The starting design was a 71-residue minibinder that laid two helices against its target, an Ada metal-binding domain-containing protein from Lactobacillaceae.

Target sequence: MSQHRLTEKRWQAIQENNKEYDSQFVYGLKDSKIFCVPSCQYEVEQKEAIELFDNAQEARNNGYLPCKKCRPMGDVATDEDWAKEVKNIVKLNYQKDLNLESIAKMAHGAPYYLHHKFKETTGNTPLDELIKIRISKSKKLLKTSTLTIPEVAKQVGINNPAYFSTLFKKEVGQSPLKFRKEHPNNQLSELLKNISLDLKNY

Starting design: NKEDKEYLKLIFEEIENVEQQYDKGKKYIRKEFKGSPKKYKAKVLRALLRIFLKRIERVKSANKDYLKKAQ

The binder's first helix ran from Glu3 and Tyr7, beside target Ala162, past target Leu177, to Tyr28 on target Leu188 and Leu192. The second came back along the target's Leu191 to Tyr202 stretch, crossed its Thr146 to Glu151 segment and ended near Ala162 again.

Nothing was measured: all structures and outcomes here were computed. Each trial made several swaps in the parent sequence, meaning the best design so far, and only an improved variant replaced it.

## Trial 1: E14R, A62P, N63T

The swaps under evaluation were E14R, A62P and N63T, and the result was predicted to bind far more loosely than the parent sequence. Binder Glu14 had hydrogen-bonded to the backbone of target Ile149, and binder Ala62 had rested on target Pro150. The variant could not be placed reliably. Arginine cannot replace a carboxylate as a hydrogen-bond acceptor, and proline disrupts helices, so either may have hurt.

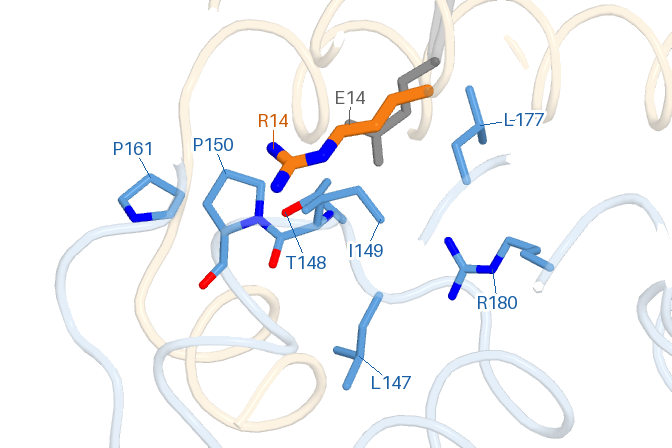
E14R overlaid on the parent's pose near target Thr148, Ile149 and Arg180, with the old side chain gray, the new one orange and target residues blue. These views use one predicted model apiece and draw its polar contacts as dashes; the text counts only contacts that most of the models share.

## Trial 2: K43E, I51L, Y66F

The K43E, I51L, Y66F variant looked like a worse binder in the prediction. Binder Leu51 kept isoleucine's contacts with target Asn194 and Ile195, but binder positions 43 and 66 now only grazed target Leu199 and Ala162. Binder Glu14 also lost target Leu177, and binder Val59 lost target Thr148, suggesting a general loosening.

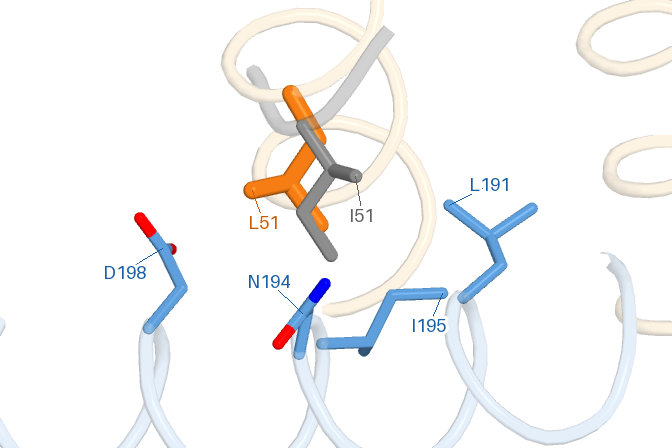
I51L beside target Leu191, Asn194, Ile195 and Asp198.

## Trial 3: R55F, N63D

With R55F and N63D, predicted affinity sank far below that of the parent sequence. Binder Arg55 had leaned on target Thr146, while binder Asn63 had only brushed target Pro150. No dependable arrangement emerged; a phenyl ring may have been ill suited to the arginine's polar surroundings.

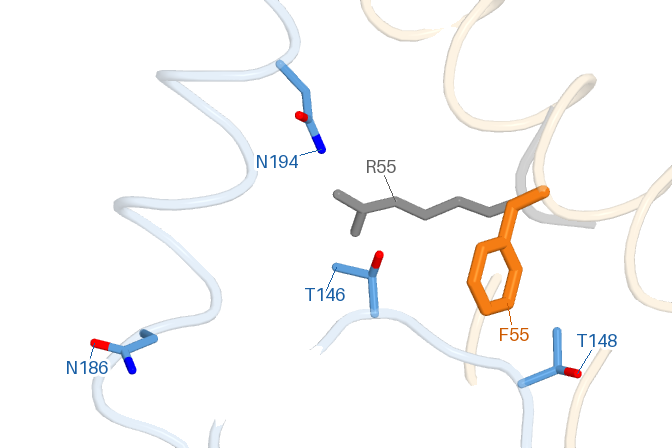
R55F with target Thr146, Thr148, Asn186 and Asn194.

## Trial 4: Q21K, K43E, R55E

The binder bearing Q21K, K43E and R55E was expected to stick far worse. Its Gln21 had lacked a steady partner, whereas Lys43 and Arg55 had touched target Leu199 and Thr146. The new placement was uncertain. Two charge reversals on a helix facing target Glu151 and Asp198 could have introduced repulsion.

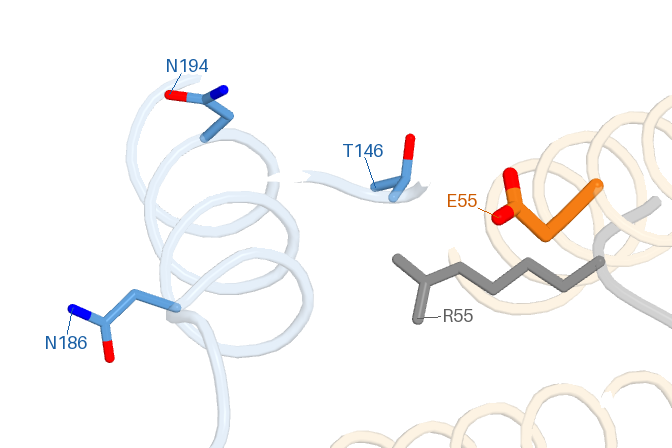
R55E with target Thr146, Asn186 and Asn194.

## Trial 5: K43H, L48M, A62P

The computed consequence of K43H, L48M and A62P was greatly weakened binding. The original side chains had met target Leu199, Leu191 and Pro150, respectively, and their replacements could not be located with confidence. Proline within the second helix was again a suspect, though it was never tested alone.

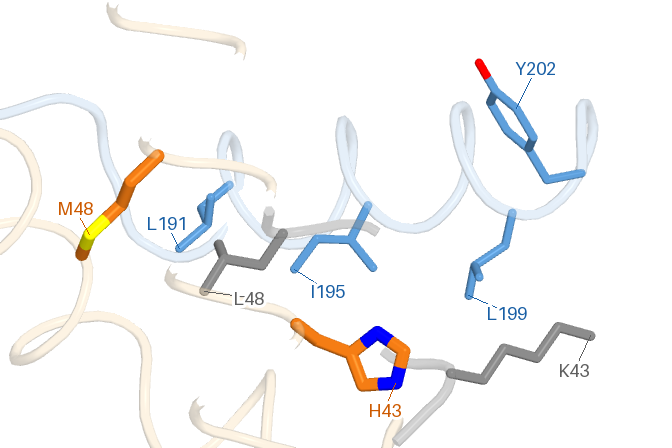
K43H and L48M overlaid on the parent's pose near target Leu191, Ile195 and Leu199.

## Trial 6: E3T, V59Q

Next came E3T and V59Q, which gave a much looser predicted binder. Binder Glu3 had hydrogen-bonded to target Thr166, and binder Val59 had sat against target Thr148. Threonine may have lacked reach, or glutamine may have crowded the valine's site, but there was no trustworthy complex to check.

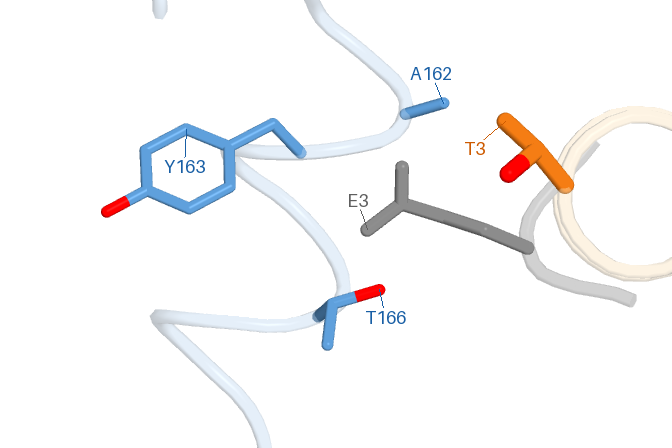
E3T overlaid on the parent's pose near target Ala162, Tyr163 and Thr166.

## Trial 7: K43R, L48Y

As modelled, the K43R, L48Y variant looked like a far worse binder. Binder Lys43 and Leu48 had lain against target Leu199 and Leu191, and the variant found no convincing seat. One possibility is that tyrosine was too bulky for the space between the helices.

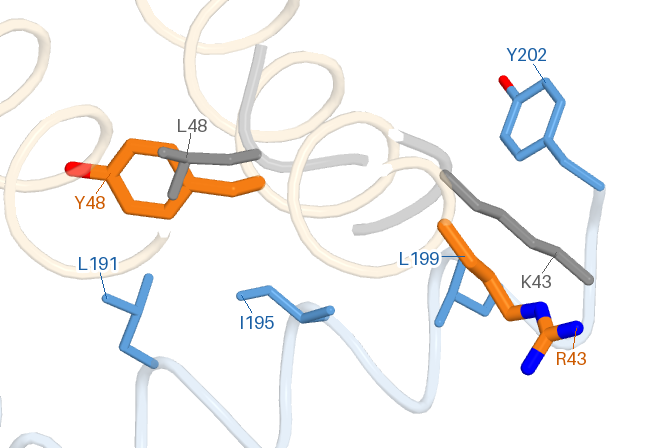
L48Y and K43R overlaid on the parent's pose near target Leu191, Ile195 and Leu199.

## Trial 8: D4N, N17F, L48A

With D4N, N17F and L48A, predicted affinity rose above that of the parent sequence. Binder Asn17 had touched target Leu177 and Lys181; phenylalanine kept both and added target Arg180 and Gln187. An aromatic ring can cover a leucine and the hydrocarbon stems of long polar side chains, which plausibly helped. Binder Ala48 met target Ile195 where leucine had met Leu191, and binder Asn4, like the aspartate before it, only skimmed target Ala162.

Elsewhere, target Gln187 gained a contact with binder Gln21 and a hydrogen bond from binder Arg55. Less favorably, Arg55 approached the positive charge of target Arg180, and binder Glu14 lost target Leu177. No swap could be credited alone, and all three entered the parent sequence.

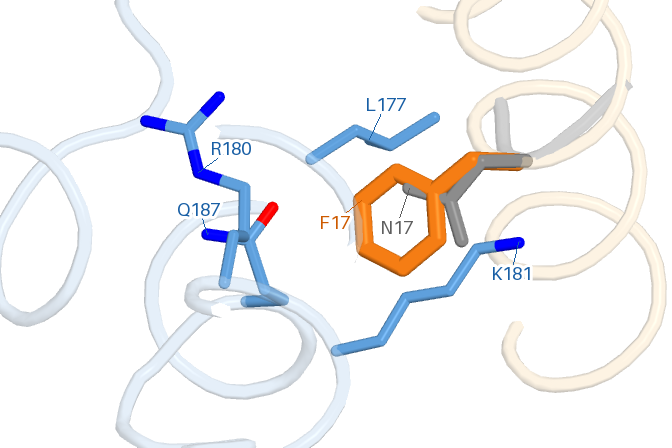
N17F among target Leu177, Arg180, Lys181 and Gln187.

## Trial 9: V44L, V59H

The binder bearing V44L and V59H was predicted to stick far worse than the new parent sequence. Binder Val44 had by now been only lightly touching target Ile195 and Leu199, while binder Val59 had still abutted target Thr148. The variant's position was unresolved, as with V59Q, hinting that larger polar residues fit poorly at 59.

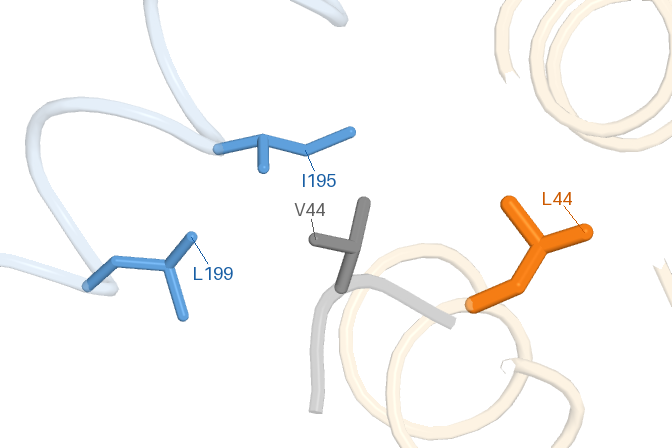
V44L overlaid on the parent's pose near target Ile195 and Leu199.

## Trial 10: E3Y, F17L, Q21R

Together, E3Y, F17L and Q21R sharply weakened computed binding. They removed the glutamate bonded to target Thr166, the ring over target Leu177 and the glutamine beside target Gln187, leaving no reliable fit. Leucine may have covered less surface, and arginine may have been repelled by target Arg180 and Lys181.

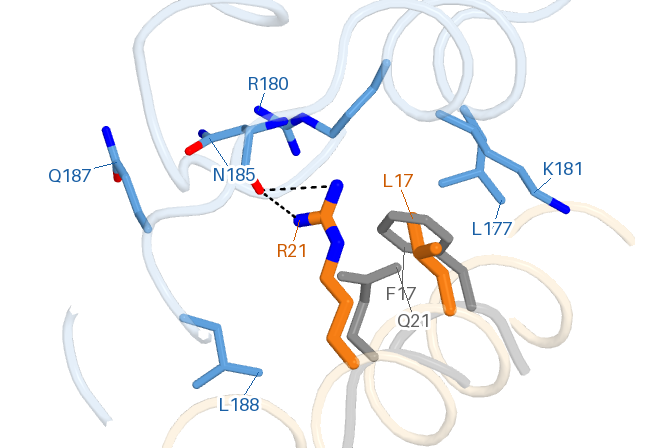
F17L and Q21R with target Leu177, Arg180, Lys181 and Gln187.

## Trial 11: E3W, R55N

This trial evaluated E3W and R55N, and the modelled binder was far looser. Binder Glu3 and Arg55 had hydrogen-bonded to target Thr166 and Gln187, but neither replacement held a consistent contact, and binder Leu10 came off target Leu177. Tryptophan was perhaps too large, or asparagine too short.

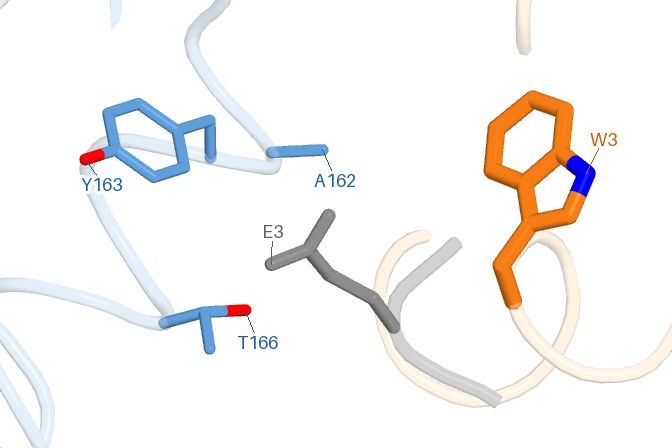
E3W with target Ala162, Tyr163 and Thr166.

## Trial 12: E3S, R58P

The E3S, R58P variant looked like a much poorer binder in the prediction. Binder Arg58 had formed a salt bridge with target Glu151, touched target Thr148 and hydrogen-bonded to the backbone of target Thr146. Proline can make neither polar bond and strains a helix, while serine has less reach toward target Thr166. Either could explain why no clear binding mode appeared.

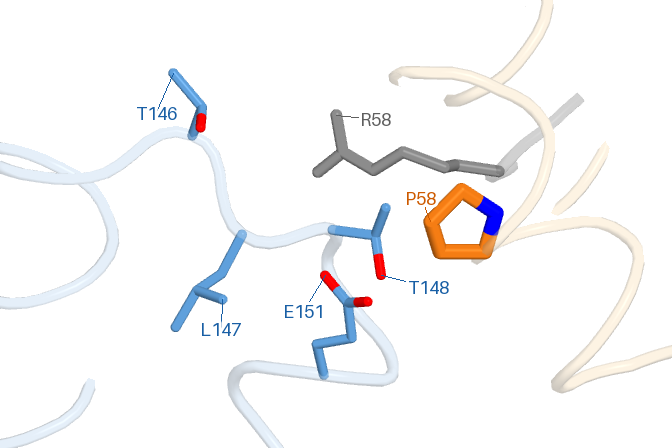
R58P with target Thr146, Leu147, Thr148 and Glu151.

## Trial 13: L10S, E14K

With L10S and E14K, expected affinity fell far below that of the parent sequence. Binder Leu10 had covered target Leu177, and binder Glu14 had bonded to the backbone of target Ile149. The complex became uncertain, plausibly because serine offers little hydrophobic surface and lysine, like arginine earlier, cannot accept that hydrogen bond.

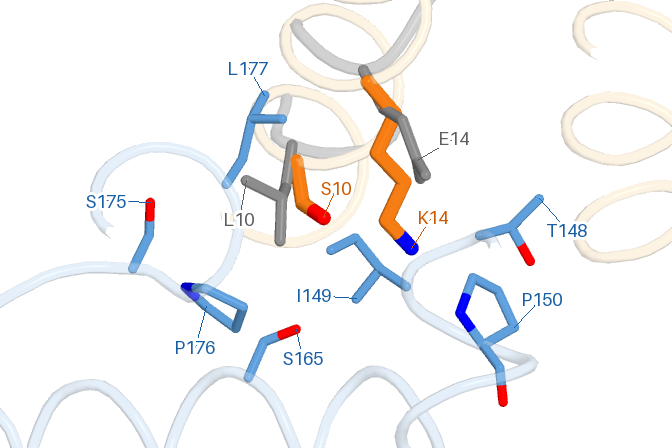
E14K and L10S overlaid on the parent's pose near target Thr148, Ile149 and Leu177.

## Trial 14: Y7V, Y28W

The binder carrying Y7V and Y28W was computed to hold the target far less well. Its Val7 kept target Pro161 but lost Ala162, and its Trp28 met target Lys193 and Leu197 in place of Leu188 and Leu192. Binder Glu3 lost its contact with target Ala162 and its bond to Thr166, and binder Leu10 left target Leu177. The first helix seemed to have shifted as a whole.

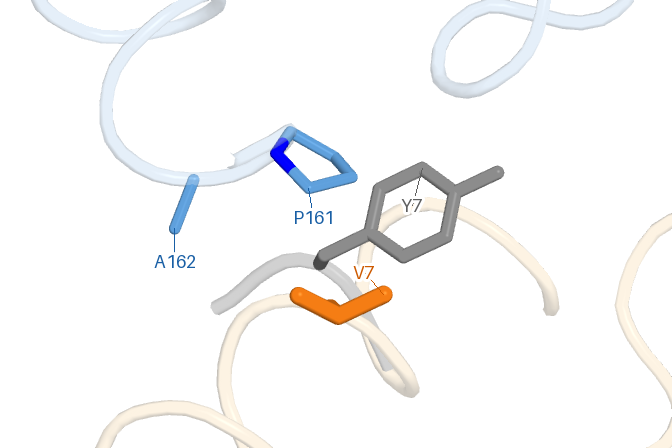
Y7V near target Pro161 and Ala162, with the old binder overlaid on the new pose.

## Trial 15: E3M, A62Q

The predicted consequence of E3M and A62Q was strengthened binding. Binder Met3 gave up glutamate's hydrogen bond but stayed against target Ala162 and Thr166 and added Tyr163, a patch that could suit a flexible hydrophobic chain. Binder Gln62 retained alanine's contact with target Pro150 and reached target Thr148 and Glu151, hydrogen-bonding to both, as an amide that can donate and accept is well equipped to do. Either swap or both may have helped, and both joined the parent sequence.

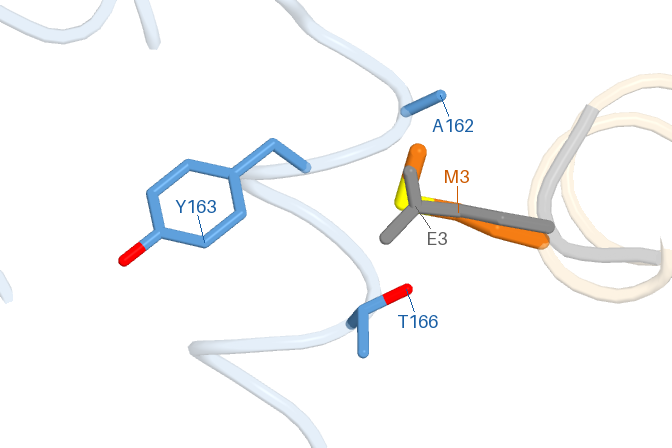
E3M beside target Ala162, Tyr163 and Thr166.

## Trial 16: K43L, R50K, Q62N

Here the swaps were K43L, R50K and Q62N, and predicted binding was far looser than for the updated parent sequence. Binder Lys43 had touched target Leu199, and binder Arg50 had paired with target Asp198 while resting on Tyr202. No credible placement remained. Lysine lacks arginine's flat guanidinium group, and asparagine may have fallen short of target Thr148 and Glu151.

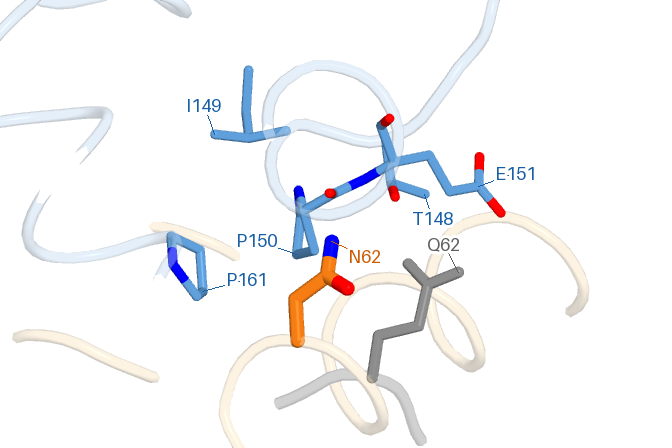
Q62N overlaid on the parent's pose near target Thr148, Pro150 and Glu151.

## Trial 17: E14A, F17Q, R50Q

As computed, the E14A, F17Q, R50Q variant looked like a far worse binder. It lacked the carboxylate bonded to target Ile149, the ring over target Leu177 and the charge paired with target Asp198. With no well-defined complex, the separate costs could not be told apart.

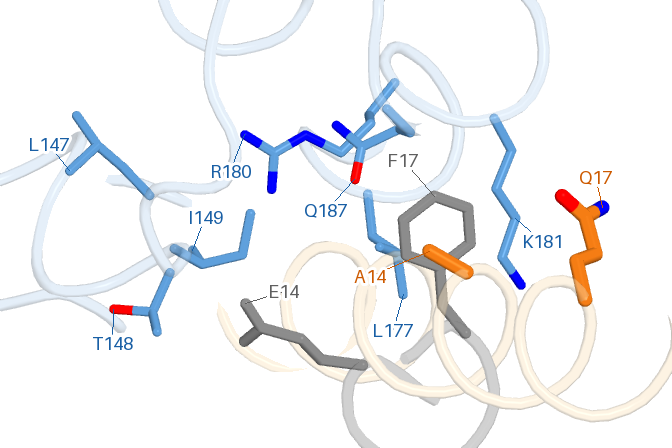
E14A and F17Q overlaid on the parent's pose near target Ile149, Leu177, Arg180 and Gln187.

## The resulting design

The best design was that of trial 15, carrying E3M, D4N, N17F, L48A and A62Q. It was predicted to bind far better than the starting design, with a confidently modelled interface.

Final sequence: NKMNKEYLKLIFEEIEFVEQQYDKGKKYIRKEFKGSPKKYKAKVLRAALRIFLKRIERVKSQNKDYLKKAQ

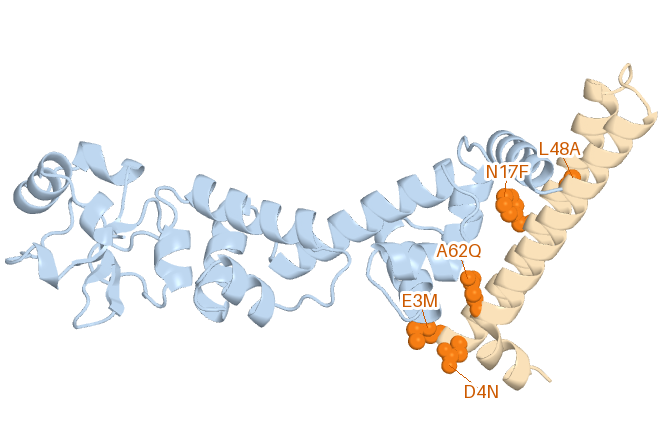
The final complex, with the target pale blue, the binder pale orange and side chains that differ from the start as orange spheres.

Because swaps always came in groups, preferences at single positions are inferences. On the binder's first helix, the predictions favor hydrophobic or aromatic coverage: Met3 and Tyr7 around target Ala162, Leu10 and Phe17 around target Leu177, and Tyr28 on target Leu188 and Leu192. Between these, they favor a hydrogen-bond acceptor, Glu14, for the backbone of target Ile149.

On the second helix, they favor compact nonpolar residues at binder positions 44, 47, 48 and 51 against the target's Leu191 to Leu199 helix, and Val59 against target Thr148. Long polar side chains complete the interface: binder Arg50 and Arg58 for target Asp198 and Glu151, binder Arg55 for target Gln187, binder Gln62 for target Thr148 and Glu151, and binder Tyr66 for target Asn160.

The predictions argue against proline in the binder's second helix, positive charge at 14, aromatic bulk at 3 or 48, larger polar residues at 59, and replacing those three arginines. Even conservative swaps such as R50K and Q62N deserve caution where a contact appears to depend on a side chain's exact reach and shape.